Researcher: The target is bacterial shikimate kinase: MIILLNGSINSGKSTVAKILKARIGNTAVVEIDTLSEFIDWIPLEESIPINLENAASVTKNLTKRGINVILPYPLSKKDYDFLINDFETLNQKIHVVTLSPELEVALNNRGQRELDDWERDRIKYHYEQGVNCPSFGVIIDNSRQTPQETVNQILDYIK

The starting design is a 63-residue minibinder: MKVIVKNPAIEEEVRALAREVERRLPGGSEDELAKEFMRILKERGYVFTAKFRGERTVFTVYN

Predicted complex (target, then binder):
Amino acid sequence: MIILLNGSINSGKSTVAKILKARIGNTAVVEIDTLSEFIDWIPLEESIPINLENAASVTKNLTKRGINVILPYPLSKKDYDFLINDFETLNQKIHVVTLSPELEVALNNRGQRELDDWERDRIKYHYEQGVNCPSFGVIIDNSRQTPQETVNQILDYIK
Amino acid sequence: MKVIVKNPAIEEEVRALAREVERRLPGGSEDELAKEFMRILKERGYVFTAKFRGERTVFTVYN
Repeated sequence: MIILLNGSINSGKSTVAKILKARIGNTAVVEIDTLSEFIDWIPLEESIPINLENAASVTKNLTKRGINVILPYPLSKKDYDFLINDFETLNQKIHVVTLSPELEVALNNRGQRELDDWERDRIKYHYEQGVNCPSFGVIIDNSRQTPQETVNQILDYIK
Repeated sequence: MKVIVKNPAIEEEVRALAREVERRLPGGSEDELAKEFMRILKERGYVFTAKFRGERTVFTVYN
């Protein structure tokens, strides 16, 4: 199966993905941002399409071998449409989950590190663009959940 | 763009270069700022890396 784990910066995607991988077993977390680290620096506007295409290829390769894939990423509608259309021919169950804490919760330190001004502005941008409330998949308000409680809810959804 | 300086002896000079790039390219895109800053770092012989993390370029400057 494939799990698209959407949410803004500081929504808890990385922590939730790590716990979810451990609970499911035989699962990979594919961090889309890392899929250009084999290349010298390239502009961000070129890196994003390359990273998405590579993530789709890696996902197909892994699922073909019976390995589940979690893709944590802040999904625009365009990004969602690309991935879903690319996966259309796969014989795989696809789940789409959005972590959608209240904006005030996302803007505050969630116990990991202090956010800088750029990160706070980017979170506001994501909420303005509706990354936290997409028209696709299920939405989980994890404002008052532990990561384990969030994972339990995801596991109940994907059954 | 984000700038991390590992050597305190050069921190202010490197940060001053980053501010100069921002001043010279007002309203510049993330990619335009990063490209110009990288050009200056290379020209002046700094040892650094540049990586995309969290939708921006992160520079780490060692020397």

How does it sit?

Modeller: All structures and outcomes here are computed, not measured. The binder's A34, K35 and M38 on helix 2 and A50 on strand 2 gather around target W41, to which T57 hydrogen-bonds. Binder D31 and F52 lie against target L44. Further along, binder R53, E55 and R56 form salt bridges with target E37, R122 and D116, respectively.

Researcher: What does D31Y do in the first round?

Modeller: It ranks lower than the start. The helix 2 aspartate touches target P43 and L44 and hydrogen-bonds to the L44 backbone. With tyrosine, the binder has no reliable placement, perhaps because the ring cannot reproduce that bond.

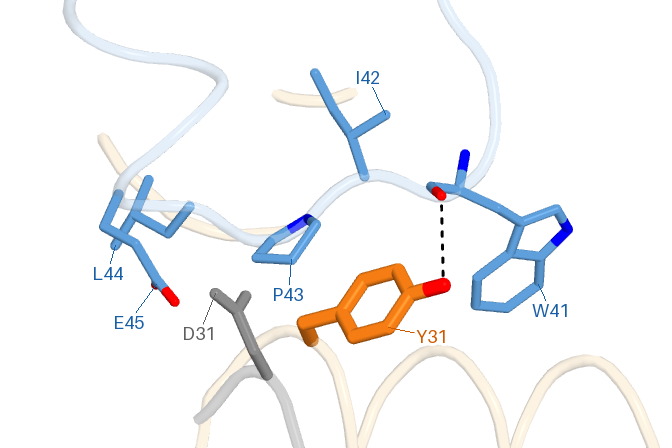
D31Y near target W41, P43, L44 and E45, with the old side chain gray, the new one orange and target residues blue. The close-ups each come from a single predicted structure, whose polar contacts are dashed; the text goes by what most predictions agree on, which may be fewer bonds.

Researcher: And D31I?

Modeller: That also scores below the start, with an uncertain pose. Isoleucine removes a negative charge near target E45, as tyrosine does, but both results suggest the aspartate's hydrogen bond outweighs that repulsion.

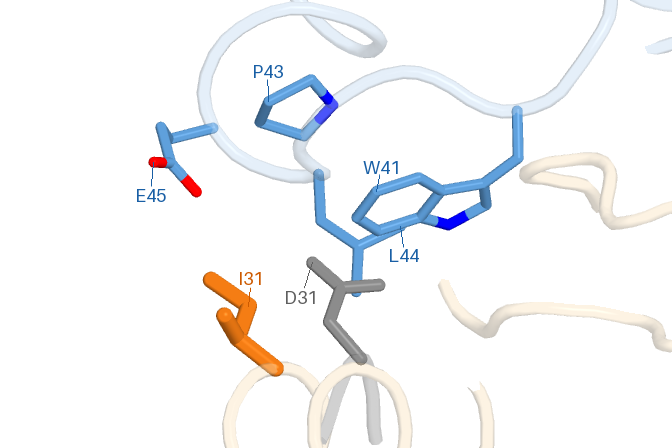
D31I beside target W41, P43, L44 and E45.

Researcher: What about Y62F, on strand 3?

Modeller: Predicted binding is unchanged. Neither ring makes lasting contact with the target, so the hydroxyl seems dispensable. The start remains the parent sequence.

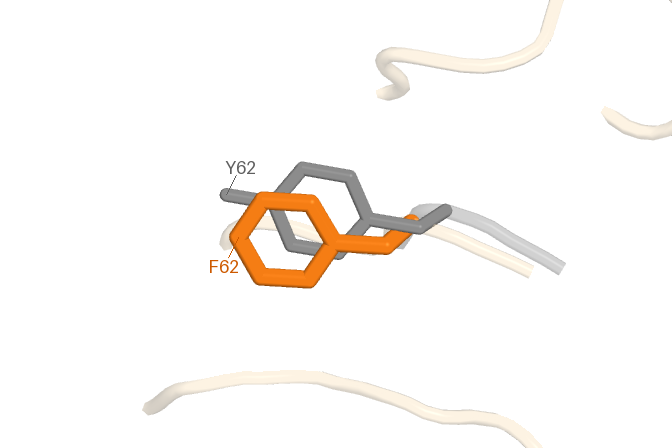
Y62F, with no target residue near enough to draw.

Researcher: How does K51H fare on strand 2?

Modeller: It comes out ahead in the prediction and becomes the parent sequence. Lysine only grazes target E37, whereas histidine rests against it. Binder A50 gains a backbone-to-backbone hydrogen bond with target W41, binder F52's backbone bonds to target S36, and binder D31 reaches W41, although binder G54 loses its bond to target D33. The compact ring may help seat the strand.

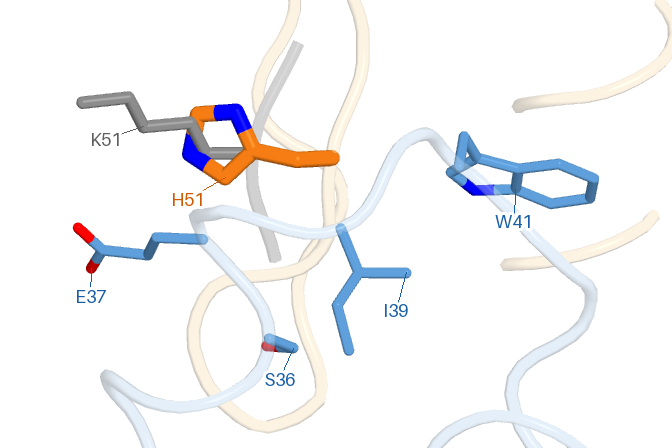
K51H with target S36, E37, I39 and W41.

Researcher: Next door, what happens with A50Y?

Modeller: Predicted binding is reduced. Alanine lies against target W41 with their backbones bonded, and the tyrosine variant finds no dependable pose. There is probably little room for a ring.

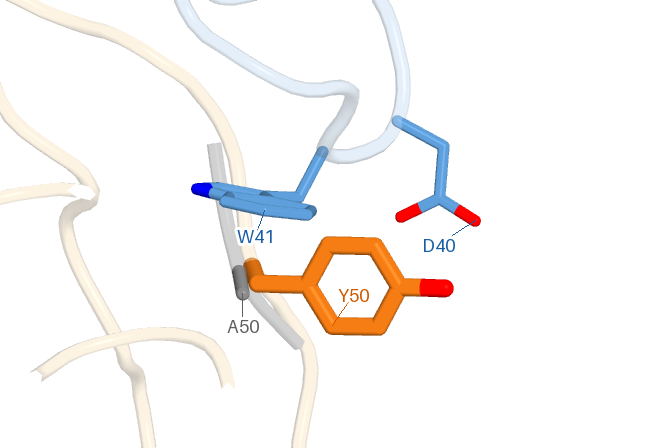
A50Y laid onto the earlier design's pose, with target D40 and W41.

Researcher: And K35L/H51D together?

Modeller: The pair ranks lower, and the binder adopts a different pose. Position 35 moves from target W41 to S135, and position 51 from target E37 to V138. Aspartate might be repelled by E37, but this round cannot separate the changes.

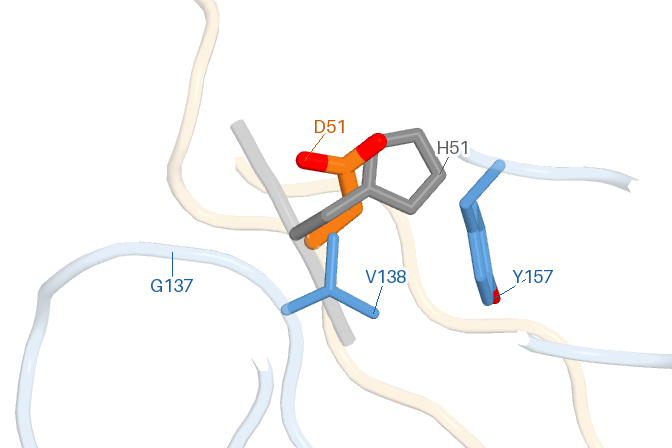
H51D with target G137, V138 and Y157, the old binder laid onto the new pose.

Researcher: What comes of A50L/R56L?

Modeller: It scores far below the parent sequence, without a trustworthy pose. Leucine adds bulk where alanine meets target W41. On strand 3, leucine also replaces an arginine that lies on target W118 and pairs with D116, a salt bridge it cannot make. Either change could be responsible.

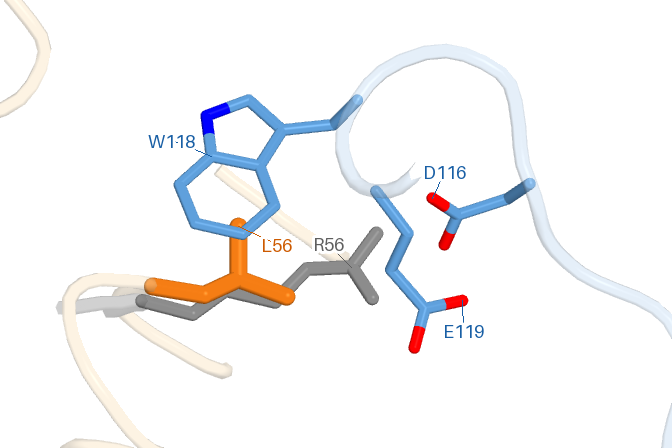
R56L near target D116, W118 and E119.

Researcher: What about T57S, also on strand 3?

Modeller: This is predicted to improve binding and is carried forward. Threonine both touches target W41 and hydrogen-bonds to it; serine keeps just the bond. Dropping the methyl group may let the tryptophan settle more comfortably.

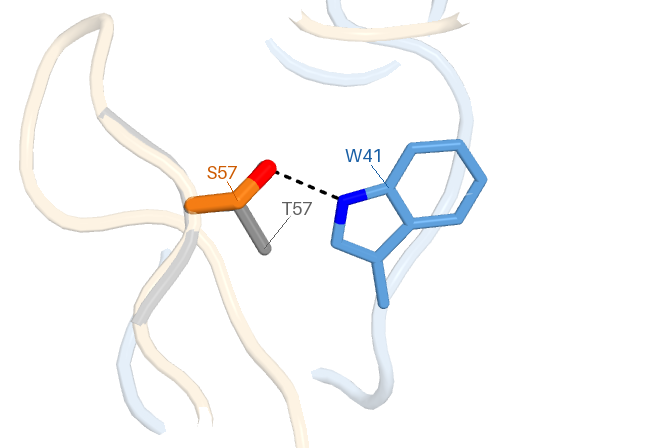
T57S beside target W41.

Researcher: How does A50Q compare?

Modeller: It falls far behind in the prediction. Alanine's close fit with target W41 gives way to an unresolved placement. A flexible polar side chain is disfavored along with tyrosine, which points toward size.

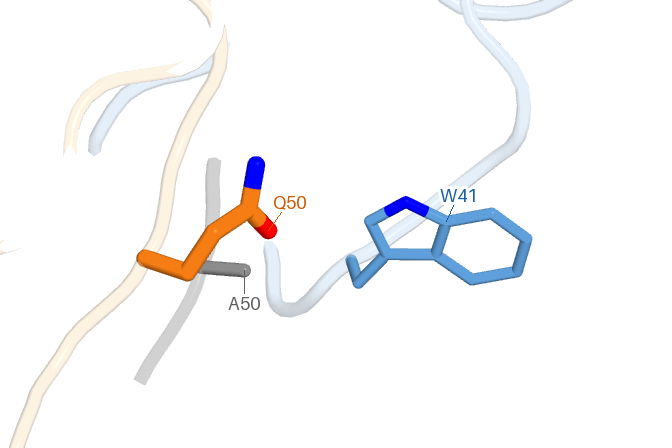
A50Q beside target W41.

Researcher: And A50F/F52R?

Modeller: That combination ranks lower. Binder F50 still touches target W41 but loses the backbone bond. Binder R52 keeps phenylalanine's contacts with target S36, W41 and L44 and adds a hydrogen bond to the target I42 backbone, while binder R53 gains contact with target D33. One bond is traded for another, and this round alone cannot apportion the loss.

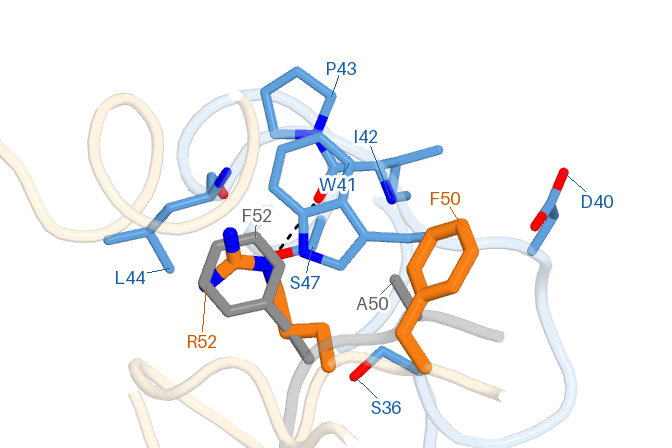
A50F/F52R with target S36, W41, I42 and L44.

Researcher: What does F52R do alone?

Modeller: It scores above the parent sequence and replaces it. Arginine lies along target P43, L44 and S47 and bonds to the I42 backbone, though some contacts go, including binder E30's hydrogen bond to target W118. A long stem with a hydrogen-donating tip seems to suit a surface mixing nonpolar side chains and exposed backbone. This also implicates A50F in the previous round.

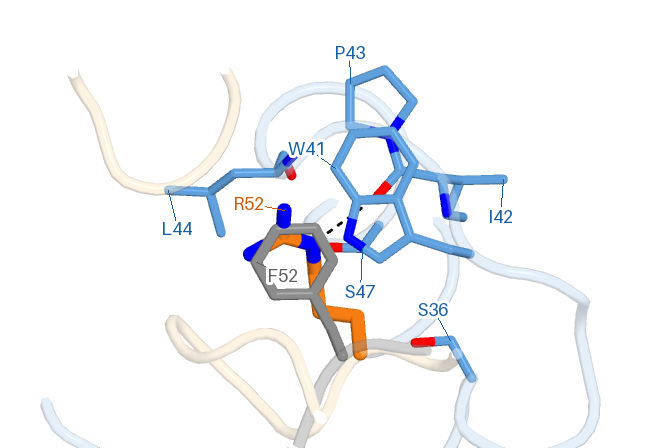
F52R among target I42, P43, L44 and S47.

Researcher: What follows from E30K/K42E, on helix 2?

Modeller: Predicted binding is improved, and both changes are kept. Binder E30 only brushes target W118, while K30 lies against it and forms a salt bridge with target D121. Binder R52 gains backbone bonds to target S36 and E37, and binder E55 reaches target L44, while some contact with target P43 and S47 is lost. Binder position 42 makes no persistent contact either way, so K30 is the likelier contributor, though it is not isolated.

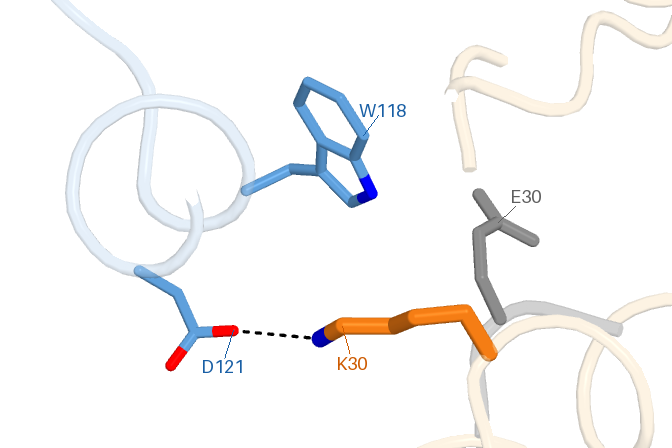
E30K with target W118 and D121.

Researcher: And A50R/R52I?

Modeller: It ranks far lower, and no pose is convincing. Arginine may crowd target W41 where alanine fits, and isoleucine cannot supply R52's side-chain bond to target I42. Their shares of the loss are unknown.

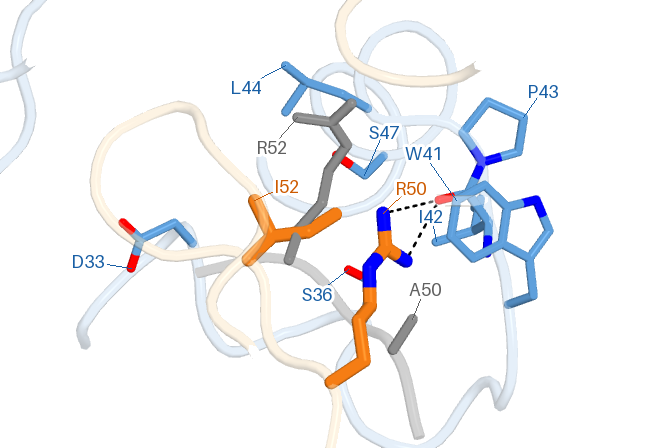
A50R/R52I near target S36, W41, I42 and L44.

Researcher: What about K35L by itself?

Modeller: It ranks level with the parent sequence and is not kept. Both side chains touch target W41, so a hydrocarbon surface seems sufficient. That casts suspicion on H51D in the earlier pair, although the background differs.

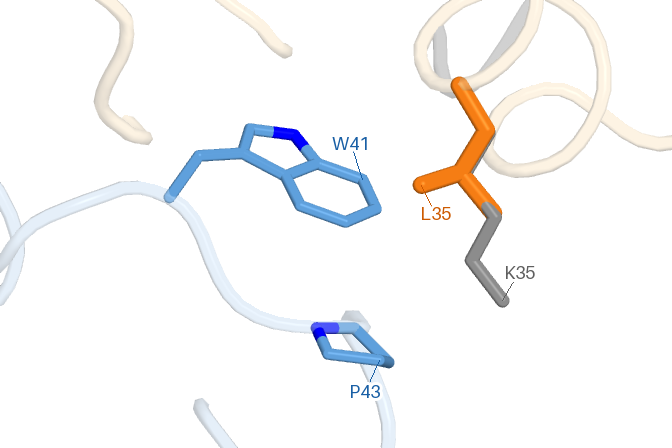
K35L beside target W41 and P43.

Researcher: How does R52K/G54Y turn out?

Modeller: Predicted binding is sharply reduced. Lysine retains contact with target S36, W41 and L44 but lacks arginine's bonds to E37 and I42. In the binder's loop, tyrosine touches target D33 and T34 but loses the backbone bond that glycine makes with D33 in the parent sequence. Either loss could matter.

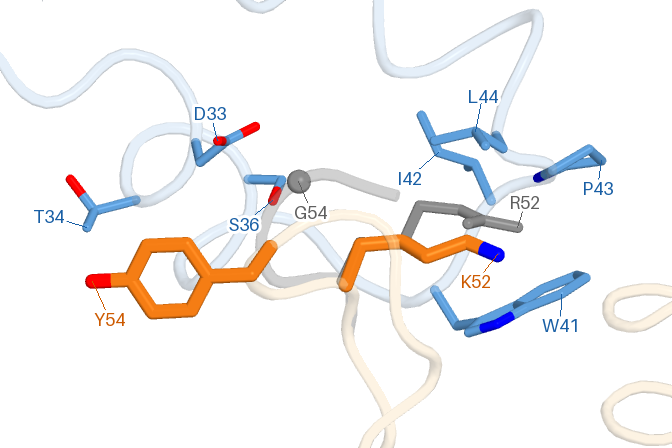
R52K/G54Y with target D33, T34, S36, W41, I42 and L44.

Researcher: And G54H?

Modeller: It comes out far behind in the prediction. Histidine keeps the backbone bond to target D33 and even adds packing and another hydrogen bond there. However, binder R52 loses its backbone bond with target E37, and binder R53 and E55 stop packing against target D33 and R122, respectively. Glycine may permit a turn that positions its neighbors.

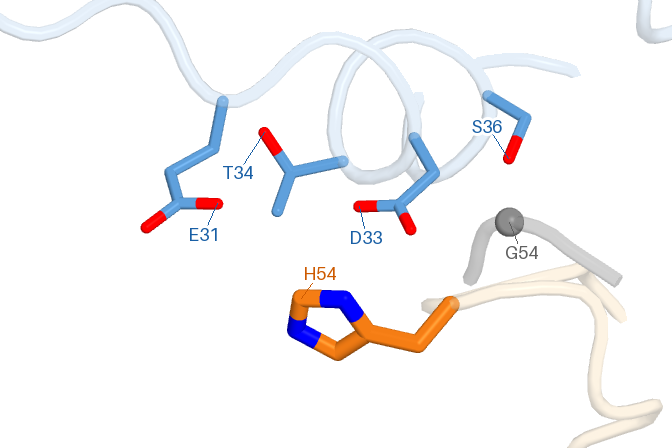
G54H near target E31, D33, T34 and S36.

Researcher: What is the effect of S57V?

Modeller: It is predicted to impair binding greatly, leaving the pose undetermined. Valine has no hydroxyl to bond with target W41. Serine and threonine both make that bond, which suggests it matters.

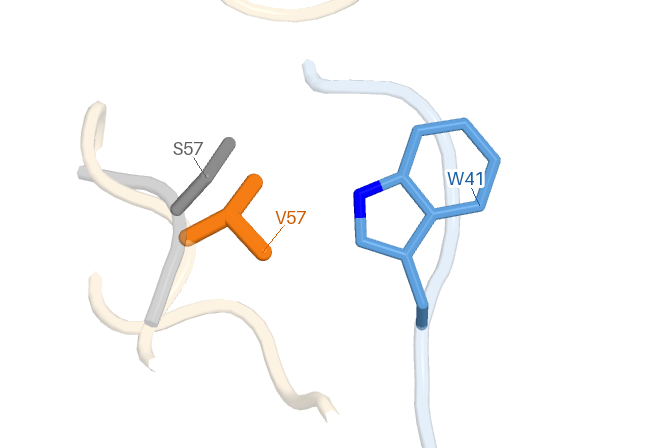
S57V beside target W41.

Researcher: And R53N, on strand 2?

Modeller: It scores about even, so arginine stays. Asparagine still touches target D33 and replaces the salt bridge to target E37 with a hydrogen bond, while binder G54 gains a backbone bond to target S36. A neutral polar partner apparently suffices.

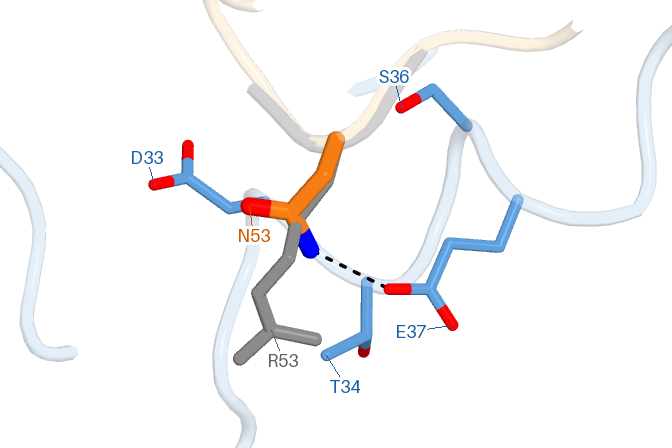
R53N with target D33, T34, S36 and E37.

Researcher: Which design ranks highest overall?

Modeller: The one carrying E30K/K42E/K51H/F52R/T57S, which scores far above the start and has a confidently predicted interface: MKVIVKNPAIEEEVRALAREVERRLPGGSKDELAKEFMRILEERGYVFTAHRRGERSVFTVYN

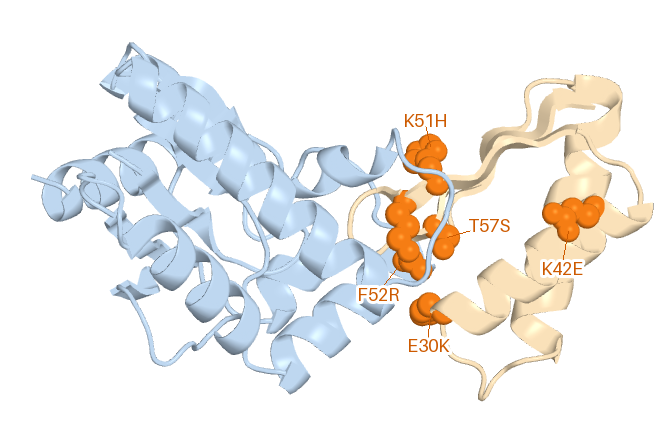
The whole final complex, target pale blue and binder pale orange, with side chains that differ from the start as orange spheres.

Researcher: What does this target want from a binder?

Modeller: The predictions favor a snug seat for target W41: binder A34 and M38, lysine or leucine at 35, a small alanine at 50, and a hydroxyl at 57, preferably serine's. Along strand 2, they favor backbone bonding to the target, histidine at 51 against target E37, arginine at 52 reaching the target I42 backbone, and a hydrogen-bond donor at 53, followed by glycine at 54. Around that core, the best design keeps binder D31 bonded to the target L44 backbone and pairs binder K30, E55 and R56 with target D121, R122 and D116.

They disfavor bulk at binder positions 50 and 54, tyrosine or isoleucine at 31, valine at 57, and probably aspartate at 51. Extra side-chain contacts seem a poor trade when they cost the bonds between the two backbones.